The surface this binder covered belongs to a bacterial DUF4440 domain-containing protein. Its strands present charged side chains and a tyrosine, a helix adds a hydrophobic patch, and the surrounding loops offer a tryptophan and exposed backbone.

Target sequence: MEPELILEPGLASLLDELRTLEDLYHAAFPDATLADFDRLVAPGFWETGATGRRYSRVFARQVLAQRPGRPDPGTWQTDQHHLQRVSEDVWLLTYRLRQPGRVTRRMTLWRREAGRWQAVYHQGTVVAG

The starting minibinder, 63 residues in three helices: NEEKFRIMLEIISTLPDKKKANEFLSYVEEIKQEFKEASSGKSLAKAEKDLNGYPYYLTRMDQ

Modelled complex:
Amino acid sequence: MEPELILEPGLASLLDELRTLEDLYHAAFPDATLADFDRLVAPGFWETGATGRRYSRVFARQVLAQRPGRPDPGTWQTDQHHLQRVSEDVWLLTYRLRQPGRVTRRMTLWRREAGRWQAVYHQGTVVAG
Amino acid sequence: NEEKFRIMLEIISTLPDKKKANEFLSYVEEIKQEFKEASSGKSLAKAEKDLNGYPYYLTRMDQ
């Protein structure tokens, strides 16, 4: 039986904030910059791609730096967002991401330090179709 | 350039939508053909631009 995830009352505003940072960090918006990446992505960040390939912070930054001069179309869509607190300063954001030819489920650990949010780990998983 | 082709093919091979996967494969083959047909600096520059732009897109899908 699949889970029914219920957002804890009072978290809607934080969820909206972290969704916005997630989209900016994940380069879903055309306005993401290297400065945004440097500010939002923790120094020890790494990620597991939906296929299981691992990407370092340095590599993820290089991919963003090599972005073509034209922004991506707005073809990616997210839904089924859920947010839960896992420690005093660490939150787990999960969501579904629809992409051309696949659906993936995503998780990002967001940590709040010195009044700023930083992503510390991201993982994607292909939804079998 | 060989590494970029390998990454693209790995990502495409995991797509459950086989029709979409074949569309991506067709584009990869077009880029390969552009390199085979390159006979000038201008032709090579276009092939390189296409190769750089497409790995960005597919890698972003995986990340």

All structures and binding effects here were computed rather than measured. Substitutions were always in the binder, and each candidate was built on the current lead, initially the starting design.

## Candidate 1: positions 60 and 63

We begin with Arg60Trp and Gln63Asp. The arginine had touched target His26 and Val63, and the glutamine had hydrogen-bonded to target Glu47. Predicted affinity fell. No reliable pose emerged, but an aspartate near Glu47 could have traded a hydrogen bond for charge repulsion.

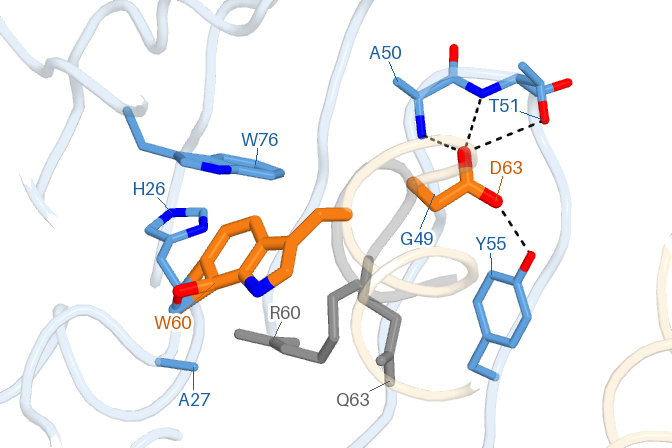
Gln63Asp and Arg60Trp, old side chains gray and new ones orange, with target residues including His26, Tyr55 and Trp76 in blue. Dashes in these pictures mark polar contacts in a single prediction; the discussion ignores those that don't recur across predictions.

## Candidate 2: positions 20 and 61

Lys20Val changed a residue lying against target Pro100 and Gly101, and Met61Ala one nestled among target Trp76, Gln99 and Pro100. The pair underperformed in silico. Its placement was uncertain, though alanine probably left the methionine's hydrophobic niche unfilled.

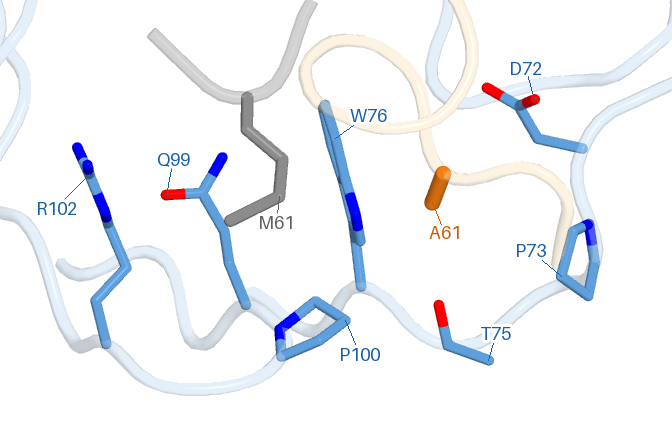
Met61Ala, laid onto the lead's pose, with target Trp76, Gln99 and Pro100.

## Candidate 3: positions 15 and 16

Leu15Asp and Pro16Ser replaced loop residues that rested on target Arg102. This candidate came out behind in the prediction, with no dependable pose. Aspartate might seem a natural partner for arginine, but nonpolar packing and proline's stiffness may have mattered more.

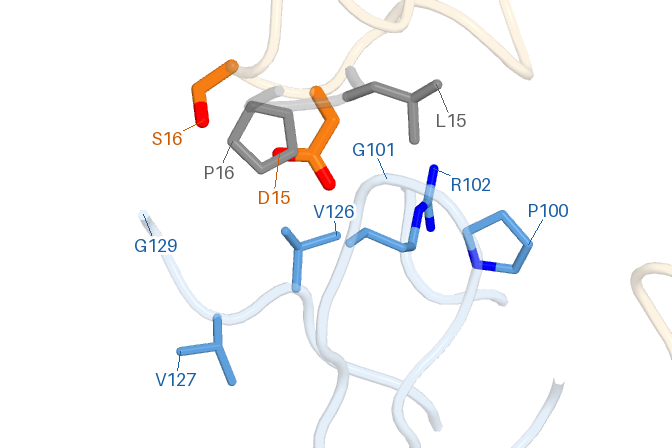
Leu15Asp and Pro16Ser, laid onto the lead's pose, with target Gly101 and Arg102.

## Candidate 4: positions 11, 14 and 16

Next came Ile11Asn, Thr14Tyr and Pro16Gln. Threonine had packed against target Thr51 and proline against target Arg102, while isoleucine grazed both. The result was expected to be a weaker binder. Its contacts were unresolved; crowding by tyrosine or a looser loop were possible causes.

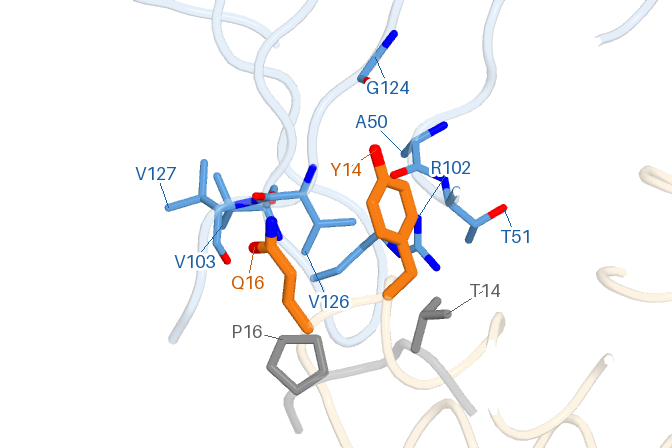
Pro16Gln and Thr14Tyr, laid onto the lead's pose, with target Thr51 and Arg102.

## Candidate 5: positions 60 and 61

Arg60Lys altered the residue bonded to the backbone of target His26, and Met61Tyr the one against target Trp76. Predicted affinity was lower, and the geometry unclear. A rigid ring perhaps fitted poorly where flexible methionine had settled.

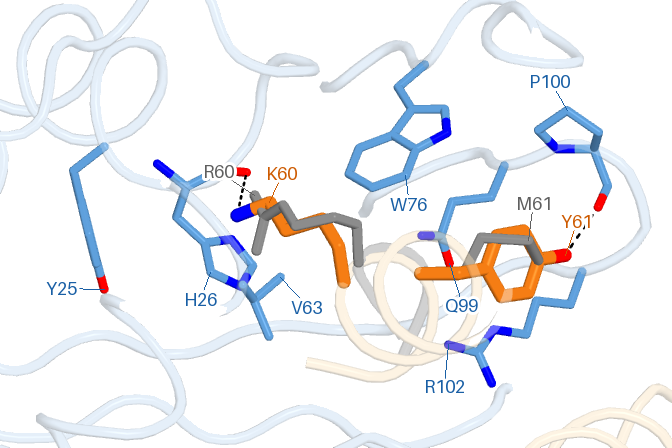
Met61Tyr and Arg60Lys with target His26, Trp76 and Gln99.

## Candidate 6: positions 15 and 54

Leu15Val shortened the loop residue on target Arg102, while Tyr54Leu changed a third-helix residue without lasting target contact. Predicted affinity rose, making this the current lead. Valine now lay against target Gly101, and binder Arg60 stopped packing against target His26. These shifts did not clearly explain the gain.

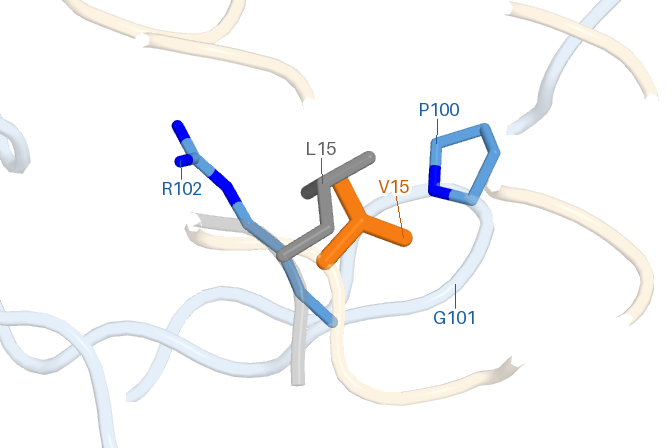
Leu15Val with target Pro100, Gly101 and Arg102.

## Candidate 7: positions 7, 24 and 62

Ile7Thr, Phe24Tyr and Asp62Pro came together. Isoleucine had leaned on target Arg53, phenylalanine had brushed target Pro100, and aspartate had hydrogen-bonded to target Ala50, Thr51 and Tyr55. Predicted affinity fell sharply. No trustworthy pose remained, plausibly because proline lacks both the carboxylate and the backbone NH available for that network.

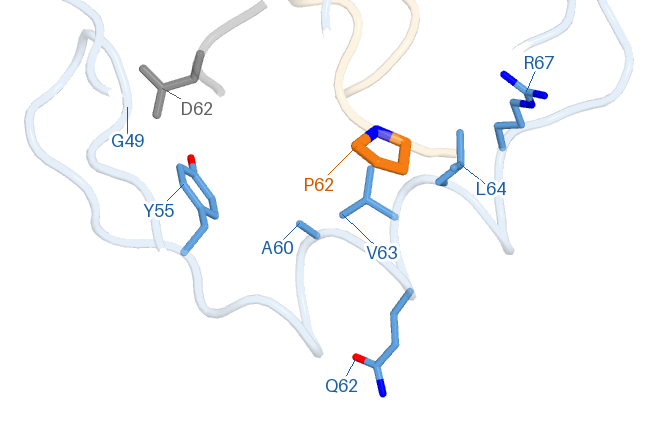
Asp62Pro, laid onto the lead's pose, with target Gly49 and Tyr55.

## Candidate 8: positions 56 and 63

Tyr56Gln removed a ring lying on target Val63, Arg67 and Pro68, and Gln63Trp replaced the partner of target Glu47. They came out far behind in the prediction. The binder could not be placed reliably, perhaps through lost aromatic packing or excess bulk at a polar site.

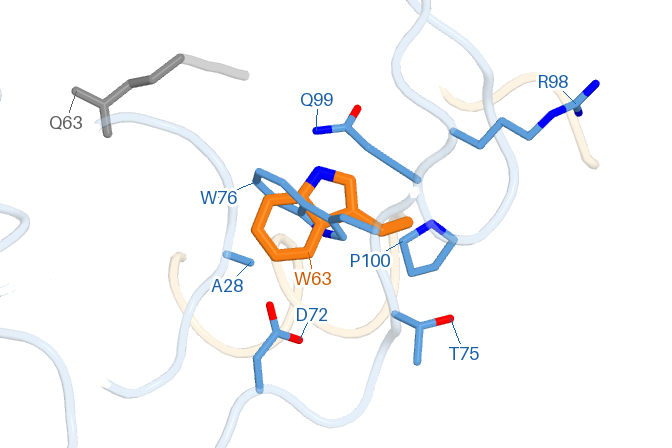
Gln63Trp, laid onto the lead's pose, with target Trp76 and Gln99.

## Candidate 9: positions 3 and 62

Glu3Leu changed a residue that only skimmed target Arg53; Asp62Glu lengthened the acid bonded to target Thr51 and Tyr55. Predicted affinity was much lower, with no clear pose. Since glutamate kept the charge, aspartate's precise reach probably mattered.

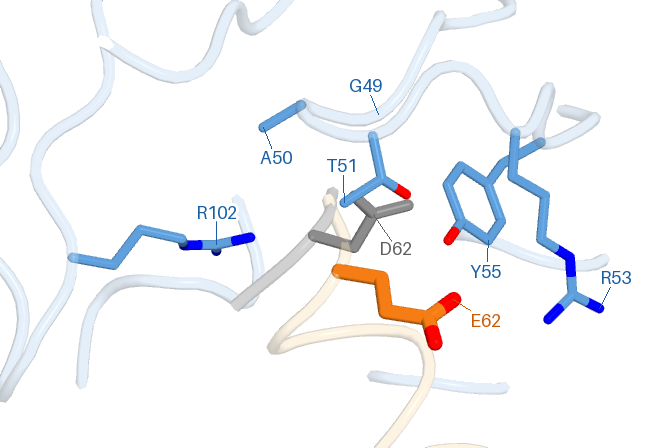
Asp62Glu with target Ala50, Thr51 and Tyr55.

## Candidate 10: positions 14, 61 and 62

Thr14His, Met61Tyr and Asp62Tyr put rings at positions contacting target Arg102, Trp76 and Thr51, respectively. The trio underperformed badly in silico. New contacts could not be assigned, but adjacent tyrosines likely overcrowded the site holding the binder's tail.

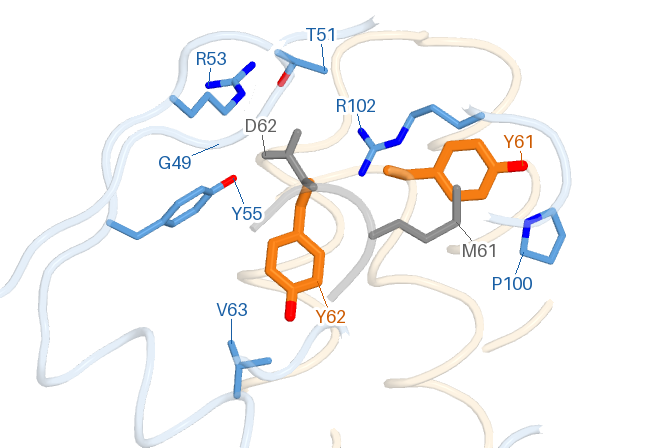
Asp62Tyr and Met61Tyr with target Thr51, Tyr55 and Pro100.

## Candidate 11: positions 15, 20 and 59

Val15Ile and Lys20Val changed two neighbours of target Gly101, and Thr59Ile a third-helix residue against target Tyr55 and Val63. This candidate came out ahead in the prediction and became the current lead. Binder Ile59 additionally reached target Phe59, Ile15 added target Arg102, and Val20 kept the lysine's contacts. Broader hydrophobic packing probably helped, although no substitution was tested alone.

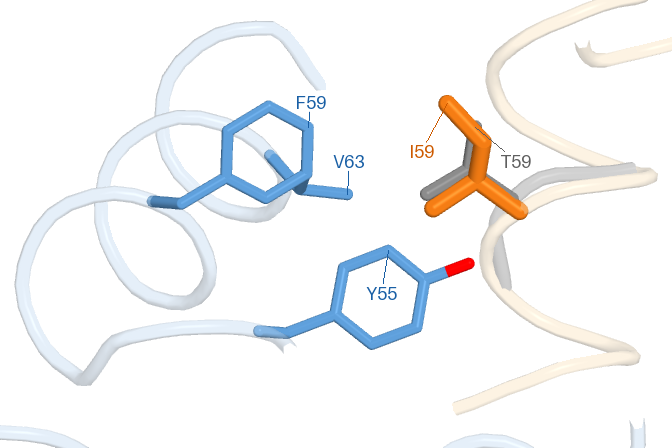
Thr59Ile with target Tyr55, Phe59 and Val63.

## Candidate 12: positions 57 and 62

Tyr57Leu replaced a hydrogen-bond partner of target Trp76, and Asp62Gln the acid gripping target Ala50 and Thr51. A far weaker binder was expected. The pose was indeterminate, but both substitutions could have cost hydrogen bonds: leucine has no hydroxyl, and glutamine is longer and neutral.

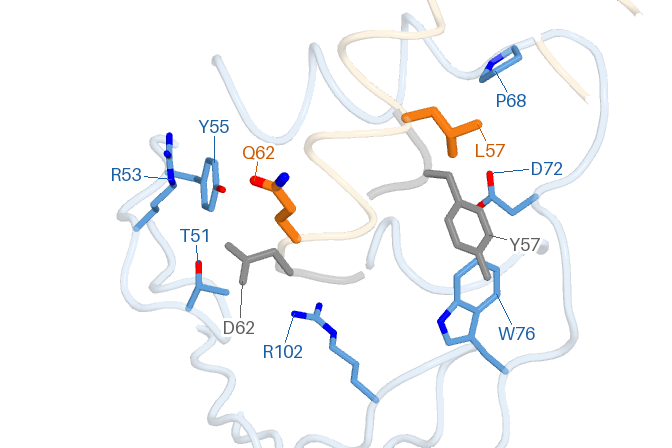
Asp62Gln and Tyr57Leu with target Thr51, Tyr55 and Trp76.

## Candidate 13: positions 15, 56 and 62

Ile15Phe, Tyr56Phe and Asp62Arg altered residues touching target Gly101, Val63 and Thr51, respectively. Predicted affinity fell steeply, leaving no credible placement. A long positive side chain probably suited neither the aspartate's hydrogen-bond network nor the target's nearby arginines.

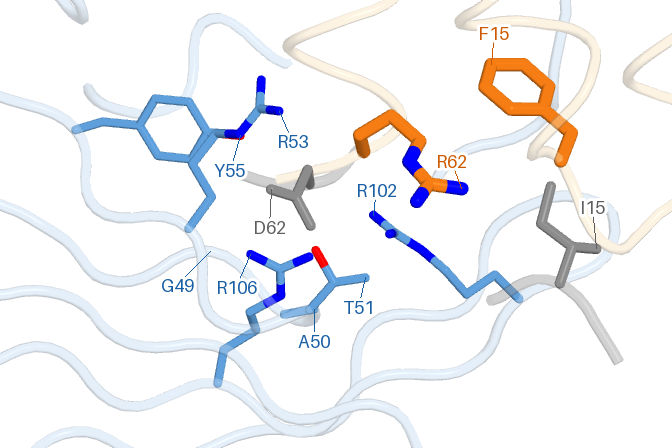
Asp62Arg and Ile15Phe with target Thr51, Arg102 and Arg106.

## Candidate 14: positions 15, 60 and 63

Here Ile15Val, Arg60Val and Gln63His changed the respective partners of target Gly101, His26 and Glu47. In silico, the combination underperformed by a wide margin. Without a settled pose the cause stayed open, though histidine may not have reproduced glutamine's hydrogen bonding.

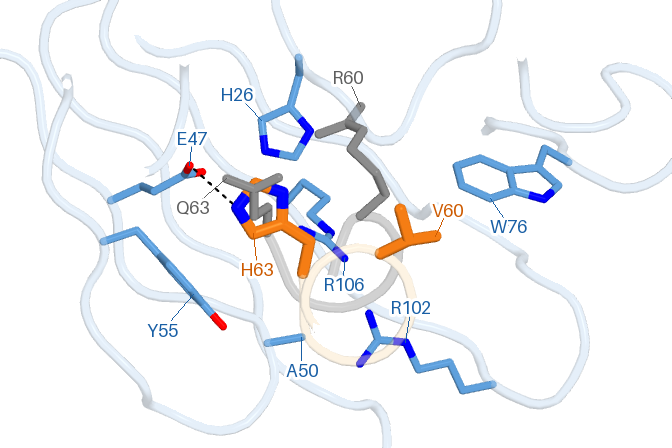
Gln63His and Arg60Val with target His26, Glu47 and Arg106.

## Candidate 15: positions 14 and 55

Thr14Ser trimmed a residue that touched target Thr51 and hydrogen-bonded to target Arg102; Pro55Tyr replaced a third-helix proline with no persistent target contact. Predicted affinity rose greatly, and both substitutions entered the current lead. Serine kept the hydrogen bond, while the new tyrosine merely grazed target Phe59. Binder Tyr56 exchanged target Phe29 and Arg67 for Gln66, and binder Met61 gained packing against target Arg102. Removing proline may have steadied the helix, but the two effects were not separated.

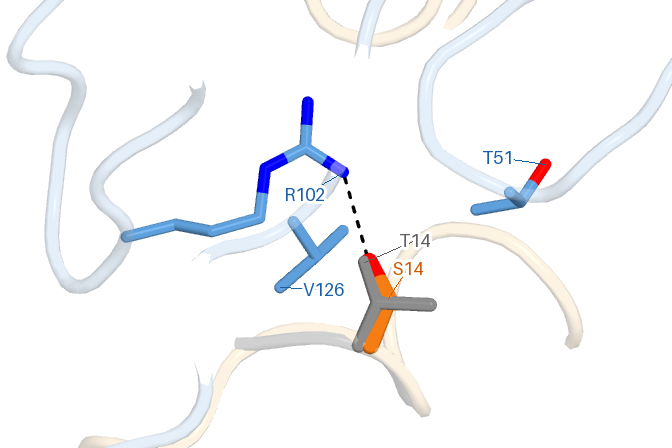
Thr14Ser with target Thr51, Arg102 and Val126.

## Candidate 16: positions 10 and 60

Glu10Asp shortened the salt-bridge partner of target Arg53, and Arg60Lys changed a residue now touching target Ala27, Val63, Arg67 and Trp76. Predicted affinity was about unchanged, so the lead stayed. Aspartate retained the bridge, and lysine hydrogen-bonded to the backbone of target Gln66 instead of Ala27, suggesting some latitude at both positions.

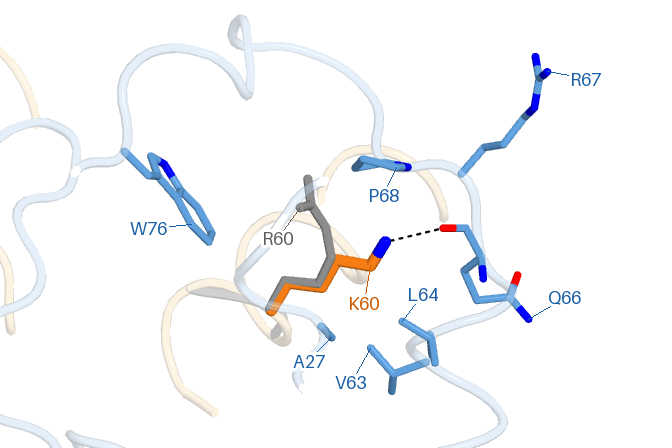
Arg60Lys with target Ala27, Val63 and Gln66.

## Candidate 17: positions 15 and 60

Ile15Leu reshaped the residue on target Gly101, while Arg60Val removed the side chain hydrogen-bonded to target Ala27. The pair came out roughly level in the prediction and was not kept. Leucine shifted to target Arg102, and valine still touched target Ala27 and Trp76. The arginine's charge thus appeared dispensable here.

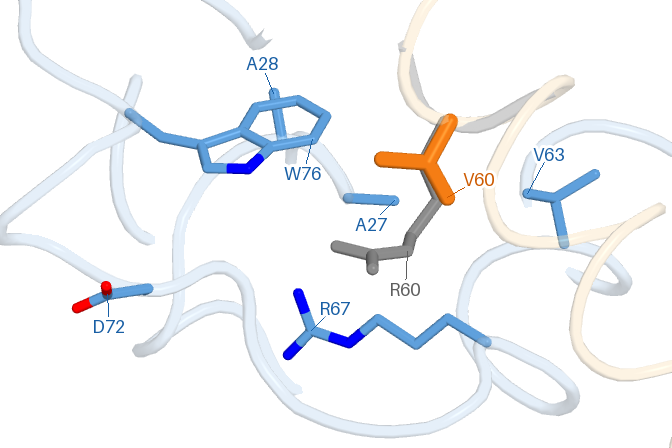
Arg60Val with target Ala27 and Trp76.

## Candidate 18: positions 16, 17 and 55

Pro16Leu and Asp17Asn changed loop residues, the first on target Arg102 and Gly129, the second on target Gly101. Tyr55Met replaced the ring brushing target Phe59. Predicted affinity was lower. Asparagine preserved its contacts, leucine met target Ala128 and the Gly101 backbone, and methionine found no stable partner. Losing proline's rigidity may have contributed.

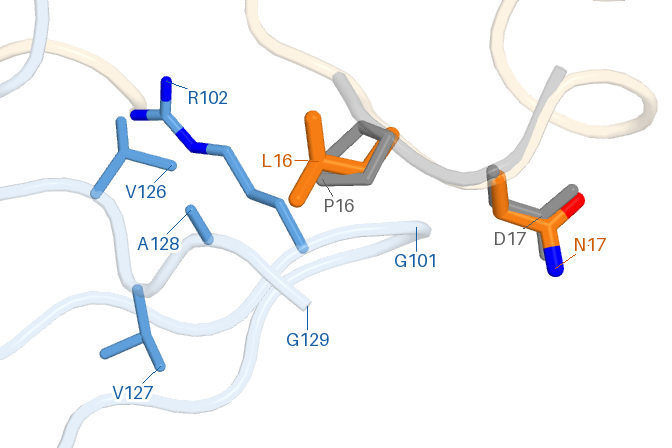
Pro16Leu and Asp17Asn with target Gly101, Arg102 and Ala128.

## What the predictions favored

The best design was candidate 15, expected to be a far stronger binder than the start. It carried Thr14Ser, Leu15Ile, Lys20Val, Tyr54Leu, Pro55Tyr and Thr59Ile.

Its sequence: NEEKFRIMLEIISSIPDKKVANEFLSYVEEIKQEFKEASSGKSLAKAEKDLNGLYYYLIRMDQ

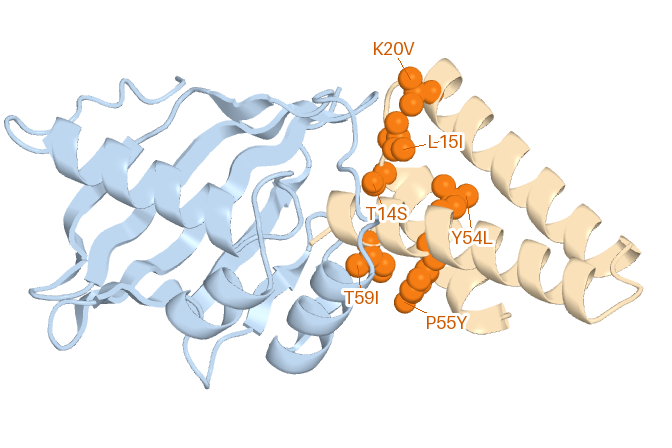
The final complex, target pale blue and binder pale orange, with side chains that differ from the start as orange spheres.

Because substitutions came in groups, preferences at single positions remained inferences. Above all, the predictions favored preserving the binder's tail: flexible, hydrophobic Met61 against target Trp76 and Pro100; short, acidic Asp62 bonded to target Ala50, Thr51 and Tyr55; and the neutral amide of Gln63 beside target Glu47.

Elsewhere in the binder, they favored isoleucine at 59 on the target's hydrophobic patch, tyrosines at 56 and 57, and no proline at 55. Along the target's Pro100 to Arg102 stretch, they favored a small hydroxyl at binder position 14, aliphatic residues at 15 and 20, and proline at 16. Either acid served at binder position 10, and position 60 tolerated lysine or valine. The changes to avoid, by these predictions, were a charge at 15, loss of Pro16, alanine or a ring at 61, and any of the tested replacements for Asp62 or Gln63.